A lysine on a surface loop of the target, a RidA family protein, stands out at this site: five side chains of the starting binder gather around it, two of them forming salt bridges. Nearby lie several acidic residues and a patch containing two phenylalanines. The binder, a 75-residue minibinder, meets this surface with its second and third helices and the loop between them.

Target sequence: MISNLKTALIVAGTLLVSACTSAPTIERKNYYAWENDYGYSQVVSAGNTIYISGIASDKATFAEQIKEINANINKILKDYGVDSDAIVKQVIYTTDIEGMKAHTKLRKTFFNKDKYPSSSIVQVSRLYEKGHFLEIEIVAVVPNK

Starting binder: SFDIEAIEAAALSELSAEELLDLMQQVEAEMDRVERANGSVFDDPEYIRLTELLRRLRRAYRERAAEDAEEEEEQ

Predicted structure:
């Protein structure tokens, strides 16, 4: 009776120990020299989660800015071996919410059907540079290697 | 007052970095005025024209500022 209880405790203890994992590694990746001057990193990863700092565009029109921003997000995702399906969270800051509403159809083309991220779209009074209609920040999940 | 045609016609390569910065500030102020008057500007042809002009001015400014920095290093 006592030996069976000791055996059960050892098996339970072994299972608990094998579930332990190490803390996630934090890595930073820069894409542009000005990131150091302004005090940010374009990408920060914590384990298999990446945080992409807000991306904006100097293009003249709302539609061109949407396309360029999403193209730049795609380039970053490709560096991590993924695509827009990996995006779990998107936040869009806009200076013109009516413009954002008017471009819903275009914005959706960035994602595969039924693979839309968790999303917030909000109007702000100003973005960092004049003439930016929107800025998009991203959280994505990438494969563990 | 603000004259977009005059700024669009300016020979930007002949302007100093300070003159280009002043033109950029004038264009930004006009963009603020249009925003206040209209509220939503994403499809406003006047605003789009101002945005493209600002893009041209920023490019010229960066080029002039880089040239000035090289000249200062030679001193």
């Amino acid at each position: 009776m006592i030996s069976n209880l000791k055996t059960a405790l050892i098996v339970a203890g072994t299972l608990l120990v094998s579930a332990c994992t190490s803390a996630p590694t934090i890595e930073r990746k820069n894409y542009y020299a000005w990131e150091n001057d302004y005090g940010y990193s374009q990408v920060v990863s914590a384990g298999n989660t990446i945080y992409i700092s807000g991306i904006a565009s100097d293009k003249a029109t709302f539609a061109e800015q949407i396309k360029e921003i999403n193209a730049n997000i795609n380039k970053i995702l490709k560096d991590y071996g993924v695509d827009s399906d990996a995006i779990v969270k998107q936040v869009i800051y806009t200076t013109d919410i009516e413009g954002m509403k008017a471009h819903t159809k275009l914005r959706k083309t960035f994602f595969n059907k039924d693979k839309y991220p968790s999303s917030s779209i909000v109007q702000v009074s100003r973005l960092y540079e004049k003439g930016h209609f929107l800025e998009i920040e991203i959280v994505a999940v990438v494969p563990n290697k | 007052s603000f004259d977009i045609e005059a700024i669009e016609a300016a020979a930007l390569s002949e302007l100093s970095a300070e003159e280009l910065l002043d033109l950029m500030q004038q264009v930004e102020a006009e963009m603020d005025r249009v925003e206040r008057a209209n509220g939503s500007v994403f499809d406003d042809p006047e605003y789009i024209r101002l945005t493209e002009l600002l893009r041209r001015l920023r490019r010229a400014y960066r080029e002039r500022a880089a040239e000035d920095a090289e000249e200062e290093e030679e001193q």

None of these binders has been made or tested, so all structures and binding effects are predictions. Every mutation is in the binder, and each mutant is compared with the baseline, the best design so far.

## Mutant 1: positions 54 and 55

In helix 3, p.Leu54Gln/p.Arg55Gly replaces a leucine resting on target Lys130 and an arginine close to target Lys59. The pair appears beneficial to predicted binding and enters the baseline. Both new residues make only marginal contact, but binder Glu28 gains a salt bridge to target Arg126, and binder Ile48 and Thr51 settle against target Ala60 and Gly131, respectively. Relief of repulsion from Lys59 may contribute, though neither mutation is tested alone.

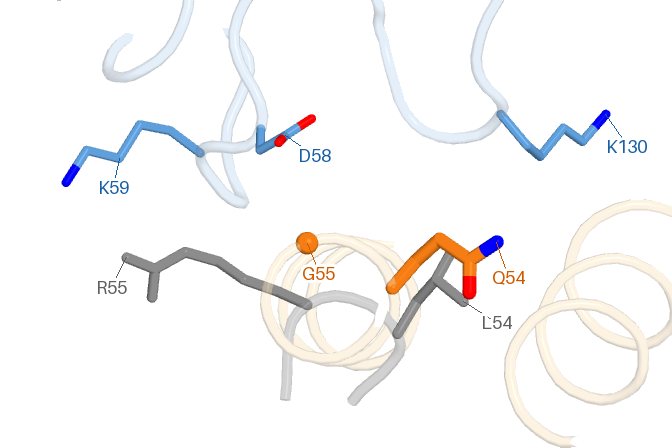
p.Leu54Gln/p.Arg55Gly near target Asp58, Lys59 and Lys130, with old side chains gray, new ones orange and target residues blue. These views use one predicted model apiece and draw its polar contacts as dashes; only those that persist from model to model count as bonds in the text.

## Mutant 2: positions 42 and 52

Binder loop residue Phe42 lies against target Phe62, Asp96, Glu98, Gly99, Ala102, His103 and Phe133, while binder Glu52 touches target Ala60. p.Phe42Tyr/p.Glu52Ala: a better predicted binder, and the new baseline. Tyr42 keeps the same partners, including a backbone hydrogen bond to Asp96, and Ala52 only grazes Ala60. These contacts do not explain the gain.

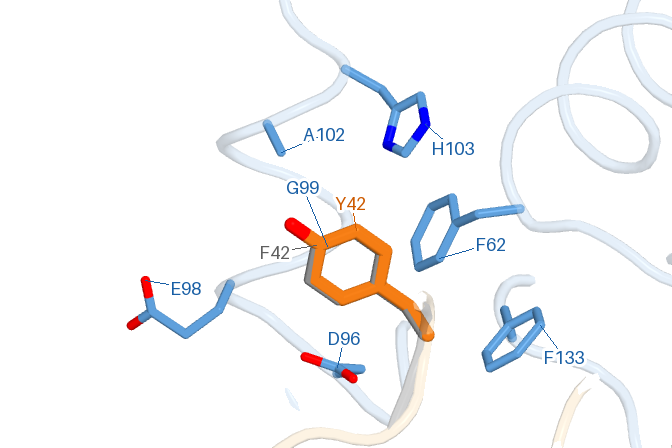
p.Phe42Tyr among target Phe62, Asp96, His103 and Phe133.

## Mutant 3: positions 42 and 58

p.Tyr42Phe/p.Arg58Asn restores the loop's original ring and removes a helix 3 arginine that forms salt bridges with target Asp58 and Glu129 and a hydrogen bond to the Lys130 backbone. Carrying both, the binder is predicted to attach far less firmly. Phe42 retains the tyrosine's contacts, whereas Asn58 scarcely reaches either acid. The lost salt bridges are a plausible cause, although the pair cannot isolate them.

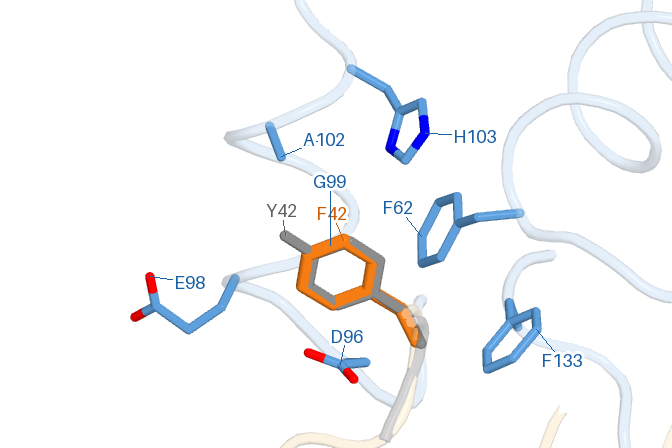
p.Tyr42Phe among target Phe62, Asp96, His103 and Phe133.

## Mutant 4: positions 47 and 62

In helix 3, binder Tyr47 leans on target Phe133, and binder Arg62 on target Trp34. With p.Tyr47Phe/p.Arg62Gln, binding is expected to fall sharply relative to the baseline. Phe47 still meets Phe133, but Gln62 hardly touches Trp34, and binder Arg58 loses its hydrogen bond to the target backbone. Either the missing hydroxyl or the missing charge could be responsible.

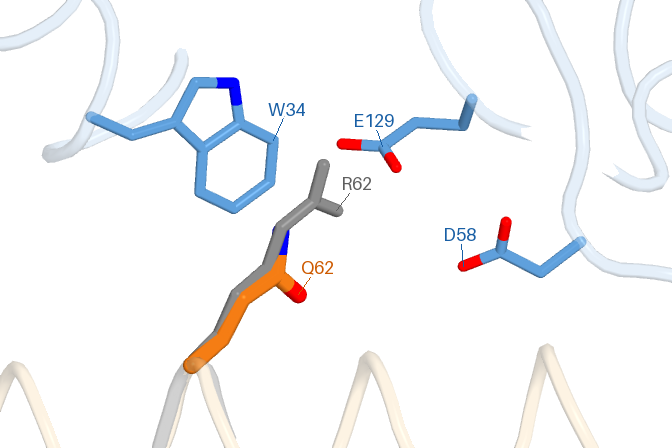
p.Arg62Gln beside target Trp34, Asp58 and Glu129.

## Mutant 5: position 52

p.Ala52Tyr puts a large ring where a helix 3 methyl group just brushes target Ala60. This variant is predicted to bind much worse. No reliable bound arrangement emerges, so crowding by the ring is only a guess.

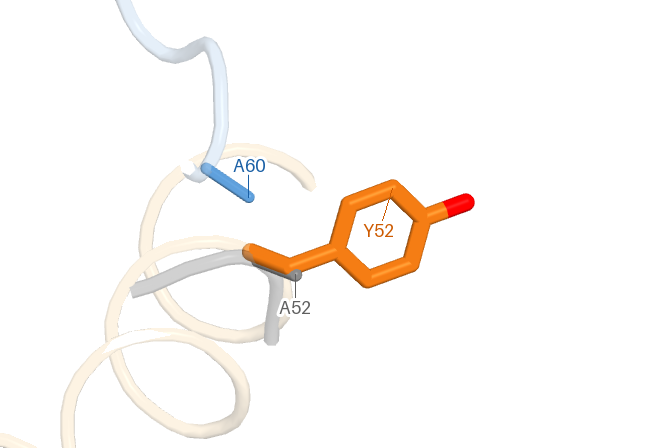
p.Ala52Tyr beside target Ala60.

## Mutant 6: positions 48 and 51

Binder Ile48 contacts target Ala60 and Thr61; a helical turn later, binder Thr51 contacts target Ala60 and Gly131. p.Ile48Val/p.Thr51Phe appears highly detrimental to predicted binding. The binder cannot be placed with confidence. Phenylalanine may be too large so near the target's loops, but shortening the isoleucine could also cost packing.

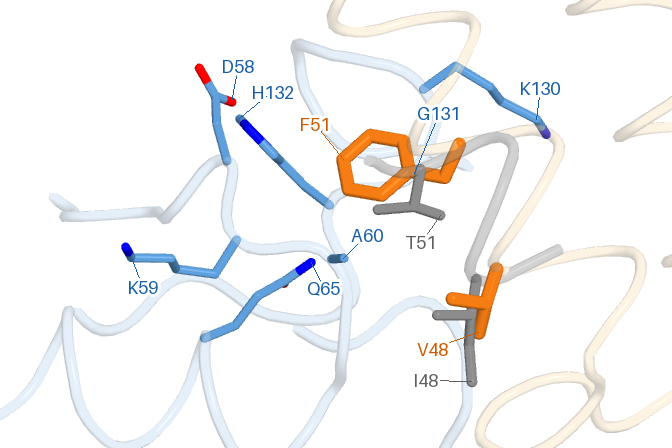
p.Ile48Val/p.Thr51Phe near target Ala60, Gln65 and Gly131.

## Mutant 7: positions 40 and 42

In the binder loop, Ser40 hydrogen-bonds to target Asp96, and Tyr42 covers the patch around target Phe62 and Phe133. p.Ser40Asn/p.Tyr42Pro: a far worse predicted binder. Asn40 makes little contact, Pro42 reaches only Phe62, Asp96 and Phe133, and binder Val41 loses its backbone hydrogen bond to Asp96. Proline offers less surface and has no backbone NH, so it probably compromises both packing and hydrogen bonding.

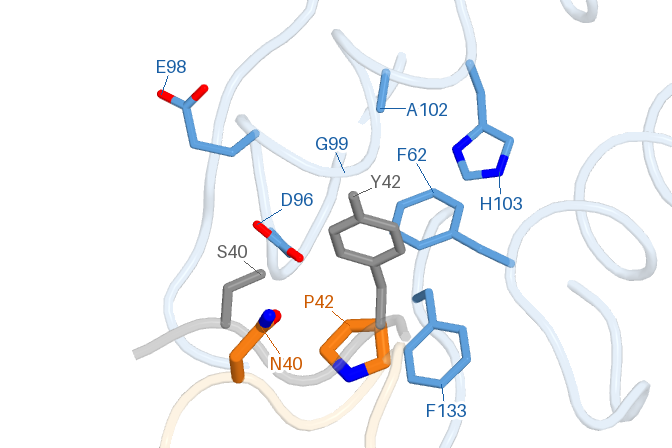
p.Ser40Asn/p.Tyr42Pro with target Phe62, Asp96 and Phe133.

## Mutant 8: positions 47 and 48

p.Tyr47Trp/p.Ile48Leu enlarges the ring on target Phe133 and shifts the branch point of the side chain on target Ala60 and Thr61. Carrying these mutations, the binder is expected to hold far less firmly. The modelled complex is too uncertain to read contacts from. Both positions remain hydrophobic, which suggests a problem of shape.

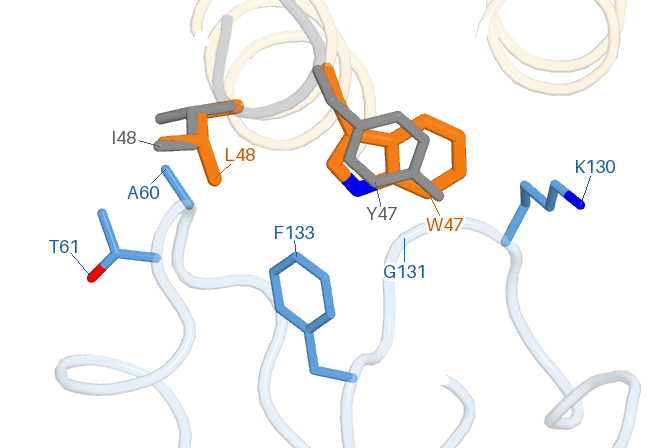
p.Tyr47Trp/p.Ile48Leu near target Ala60, Thr61 and Phe133.

## Mutant 9: position 58

p.Arg58Val changes only the arginine that links target Asp58, Glu129 and the Lys130 backbone. Binding is expected to drop far below the baseline. Valine touches Glu129 but supplies neither salt bridges nor a side-chain hydrogen bond. Together with the earlier asparagine, this suggests that the acidic pair needs a long, positively charged partner.

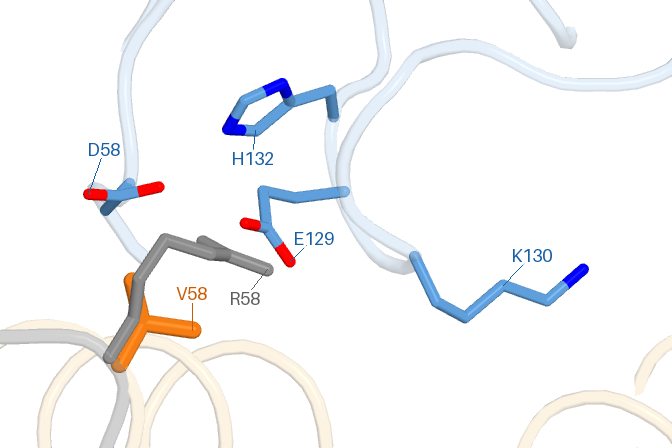
p.Arg58Val with target Asp58, Glu129, Lys130 and His132.

## Mutant 10: positions 35 and 62

Binder Glu35, in helix 2, forms a salt bridge with target Lys130, and binder Arg62 lies against target Trp34. The p.Glu35Tyr/p.Arg62Tyr variant is predicted to bind much worse. Tyr35 hydrogen-bonds to the backbone of target Thr95, and Tyr62 to target Glu129. These new bonds apparently fail to make up for what the charged side chains provide.

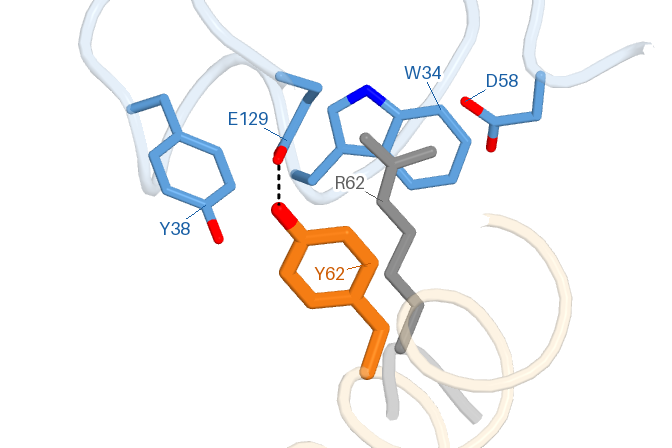
p.Arg62Tyr near target Trp34, Tyr38, Asp58 and Glu129.

## Mutant 11: position 51

Binder Thr51 sits against target Ala60 and Gly131, and p.Thr51Asn gives this position an amide. The mutation appears beneficial to predicted binding and joins the baseline. Asn51 keeps both contacts and adds hydrogen bonds to the backbones of both residues, although binder Ile48 loses its packing against Ala60. An amide can both donate and accept hydrogen bonds, which probably suits it to bridging two target loops.

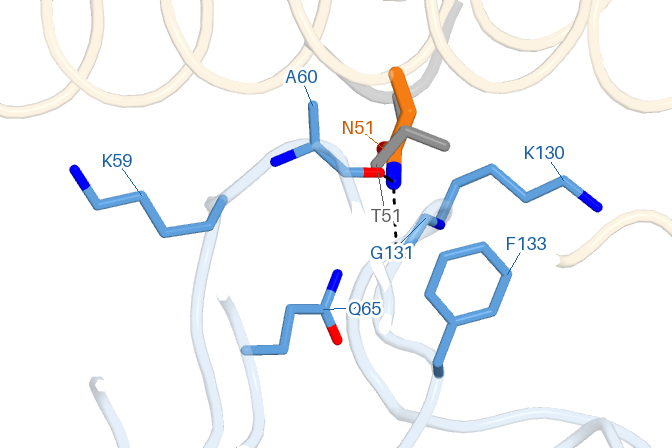
p.Thr51Asn with target Ala60, Gln65 and Gly131.

## Mutant 12: positions 4 and 47

Binder Ile4, in helix 1, has no lasting target contact, while binder Tyr47 meets target Phe133. p.Ile4Ala/p.Tyr47Trp: a much poorer binder by prediction. Trp47 reaches target Gly131 as well as Phe133, but binder Tyr42 loses target Ala102. The larger ring may displace the loop, though Ala4, still away from the target, might affect the binder's own fold.

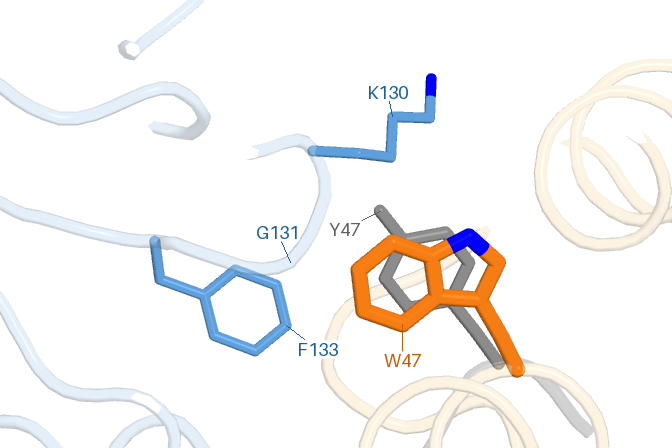
p.Tyr47Trp beside target Lys130, Gly131 and Phe133.

## Mutant 13: positions 31 and 32

In helix 2, binder Met31 lies along target Lys130 and binder Asp32 pairs with its charge. Carrying p.Met31Asn/p.Asp32Gln, the binder is predicted to attach much more weakly. Asn31 only skims target Gly131, and Gln32 touches Lys130 without a salt bridge. Losing both nonpolar packing and a countercharge likely outweighs the renewed contact of binder Ile48 with target Ala60.

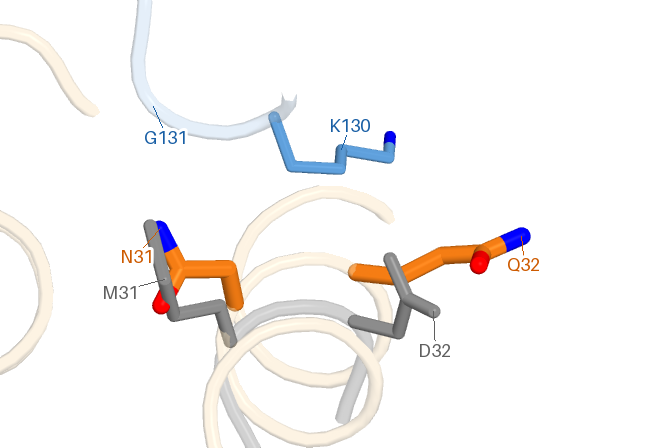
p.Met31Asn/p.Asp32Gln beside target Lys130 and Gly131.

## Mutant 14: position 31

p.Met31Tyr swaps the flexible side chain on target Lys130 for a ring. Binding is expected to decrease relative to the baseline. Tyr31 contacts target Lys130 and Gly131, and binder Tyr47 and Ile48 gain packing too, but binder Glu28 now sits near the like charge of target Glu129. That repulsion may offset the extra contact.

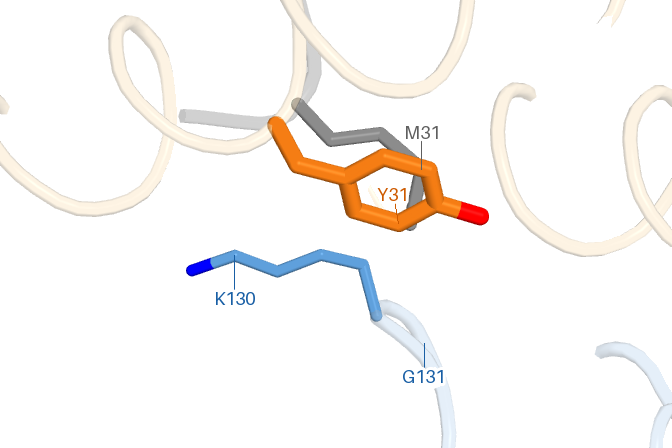
p.Met31Tyr beside target Lys130 and Gly131.

## Mutant 15: positions 32 and 52

p.Asp32Ala/p.Ala52Asn removes an acid paired with target Lys130 and lengthens the residue grazing target Ala60. The variant binds worse in the prediction. Asn52 now rests on Ala60, but Ala32 hardly reaches Lys130, and binder Tyr42 loses its packing against target Asp96. The missing salt bridge is a reasonable suspect, though extra bulk at position 52 may also matter.

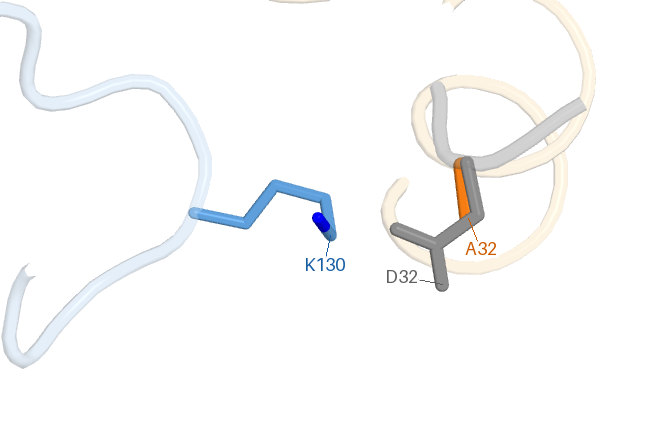
p.Asp32Ala beside target Lys130.

## Mutant 16: positions 40 and 47

Binder Ser40 hydrogen-bonds to target Asp96, and binder Tyr47 contacts target Phe133. p.Ser40Thr/p.Tyr47Leu appears severely detrimental to predicted binding. Thr40 merely brushes target Thr95 and Asp96, Leu47 has no stable contact, and binder Tyr42 also parts from Phe133. The lost hydrogen bond and lost aromatic packing may both contribute.

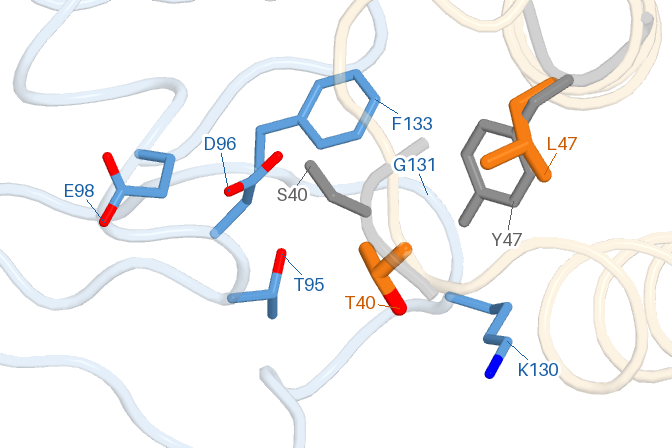
p.Ser40Thr/p.Tyr47Leu with target Thr95, Asp96 and Phe133.

## Mutant 17: positions 42 and 51

Binder Tyr42 covers the target's phenylalanine patch, and binder Asn51 bridges the backbones of target Ala60 and Gly131. p.Tyr42Ala/p.Asn51Leu: a far weaker predicted binder. There is no dependable structure to inspect. Presumably alanine cannot cover the patch, while leucine cannot replace the amide's hydrogen bonds.

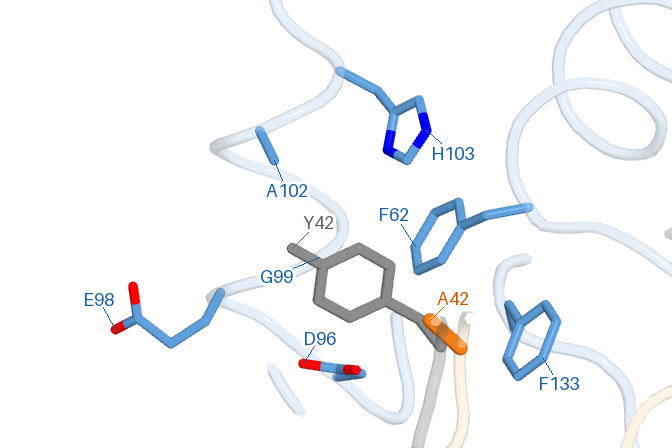
p.Tyr42Ala among target Phe62, Asp96, His103 and Phe133.

## Mutant 18: position 47

p.Tyr47His replaces the tyrosine on target Phe133 with a smaller, more polar ring. Carrying it, the binder is expected to attach less firmly. His47 still touches Phe133, so the contacts alone do not explain the loss; the smaller ring may simply pack less well.

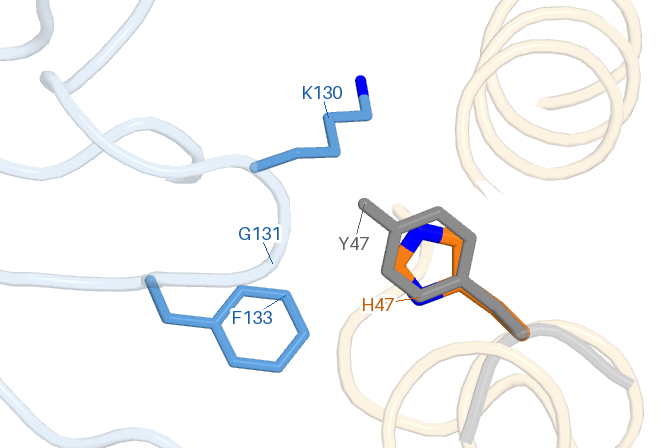
p.Tyr47His beside target Lys130, Gly131 and Phe133.

## What the target wants

The best design is mutant 11, which carries p.Phe42Tyr/p.Thr51Asn/p.Glu52Ala/p.Leu54Gln/p.Arg55Gly. It is predicted to bind far better than the starting binder, with a confidently modelled interface.

Final binder: SFDIEAIEAAALSELSAEELLDLMQQVEAEMDRVERANGSVYDDPEYIRLNALQGRLRRAYRERAAEDAEEEEEQ

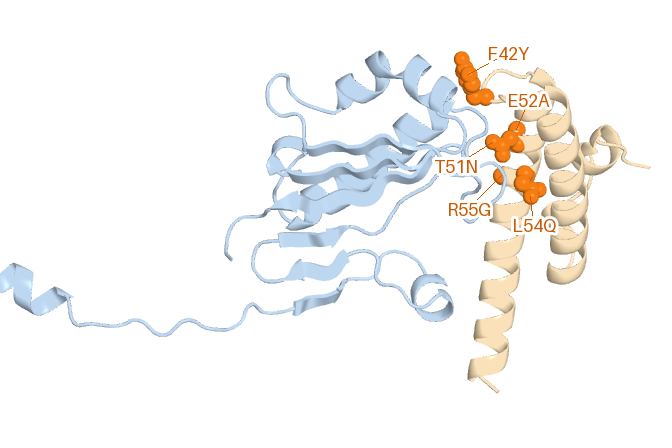
The final complex, with the target pale blue, the binder pale orange and side chains that differ from the start as orange spheres.

The predictions favor tyrosines at binder positions 42 and 47, the first covering the patch around target Phe62 and the second sharing Phe133 with it. Every mutant that replaces Tyr47 fares worse, although only histidine is tried alone. Polar contacts complete this region: binder Ser40 and the Val41 backbone hydrogen-bond to target Asp96, and Asn51, the only gain traced to a single mutation, links the backbones of target Ala60 and Gly131.

They also favor matched charges. Target Lys130 is best met by binder Met31 and the acids Asp32 and Glu35, and target Arg126 by binder Glu28. Target Asp58 and Glu129 call for binder Arg58, joined in the final complex by Arg62.

On the same predicted evidence, much of it from paired mutations, avoid bulky side chains at binder positions 51 and 52, proline or alanine at 42, a positive charge beside target Lys59, and trading salt bridges for neutral contacts.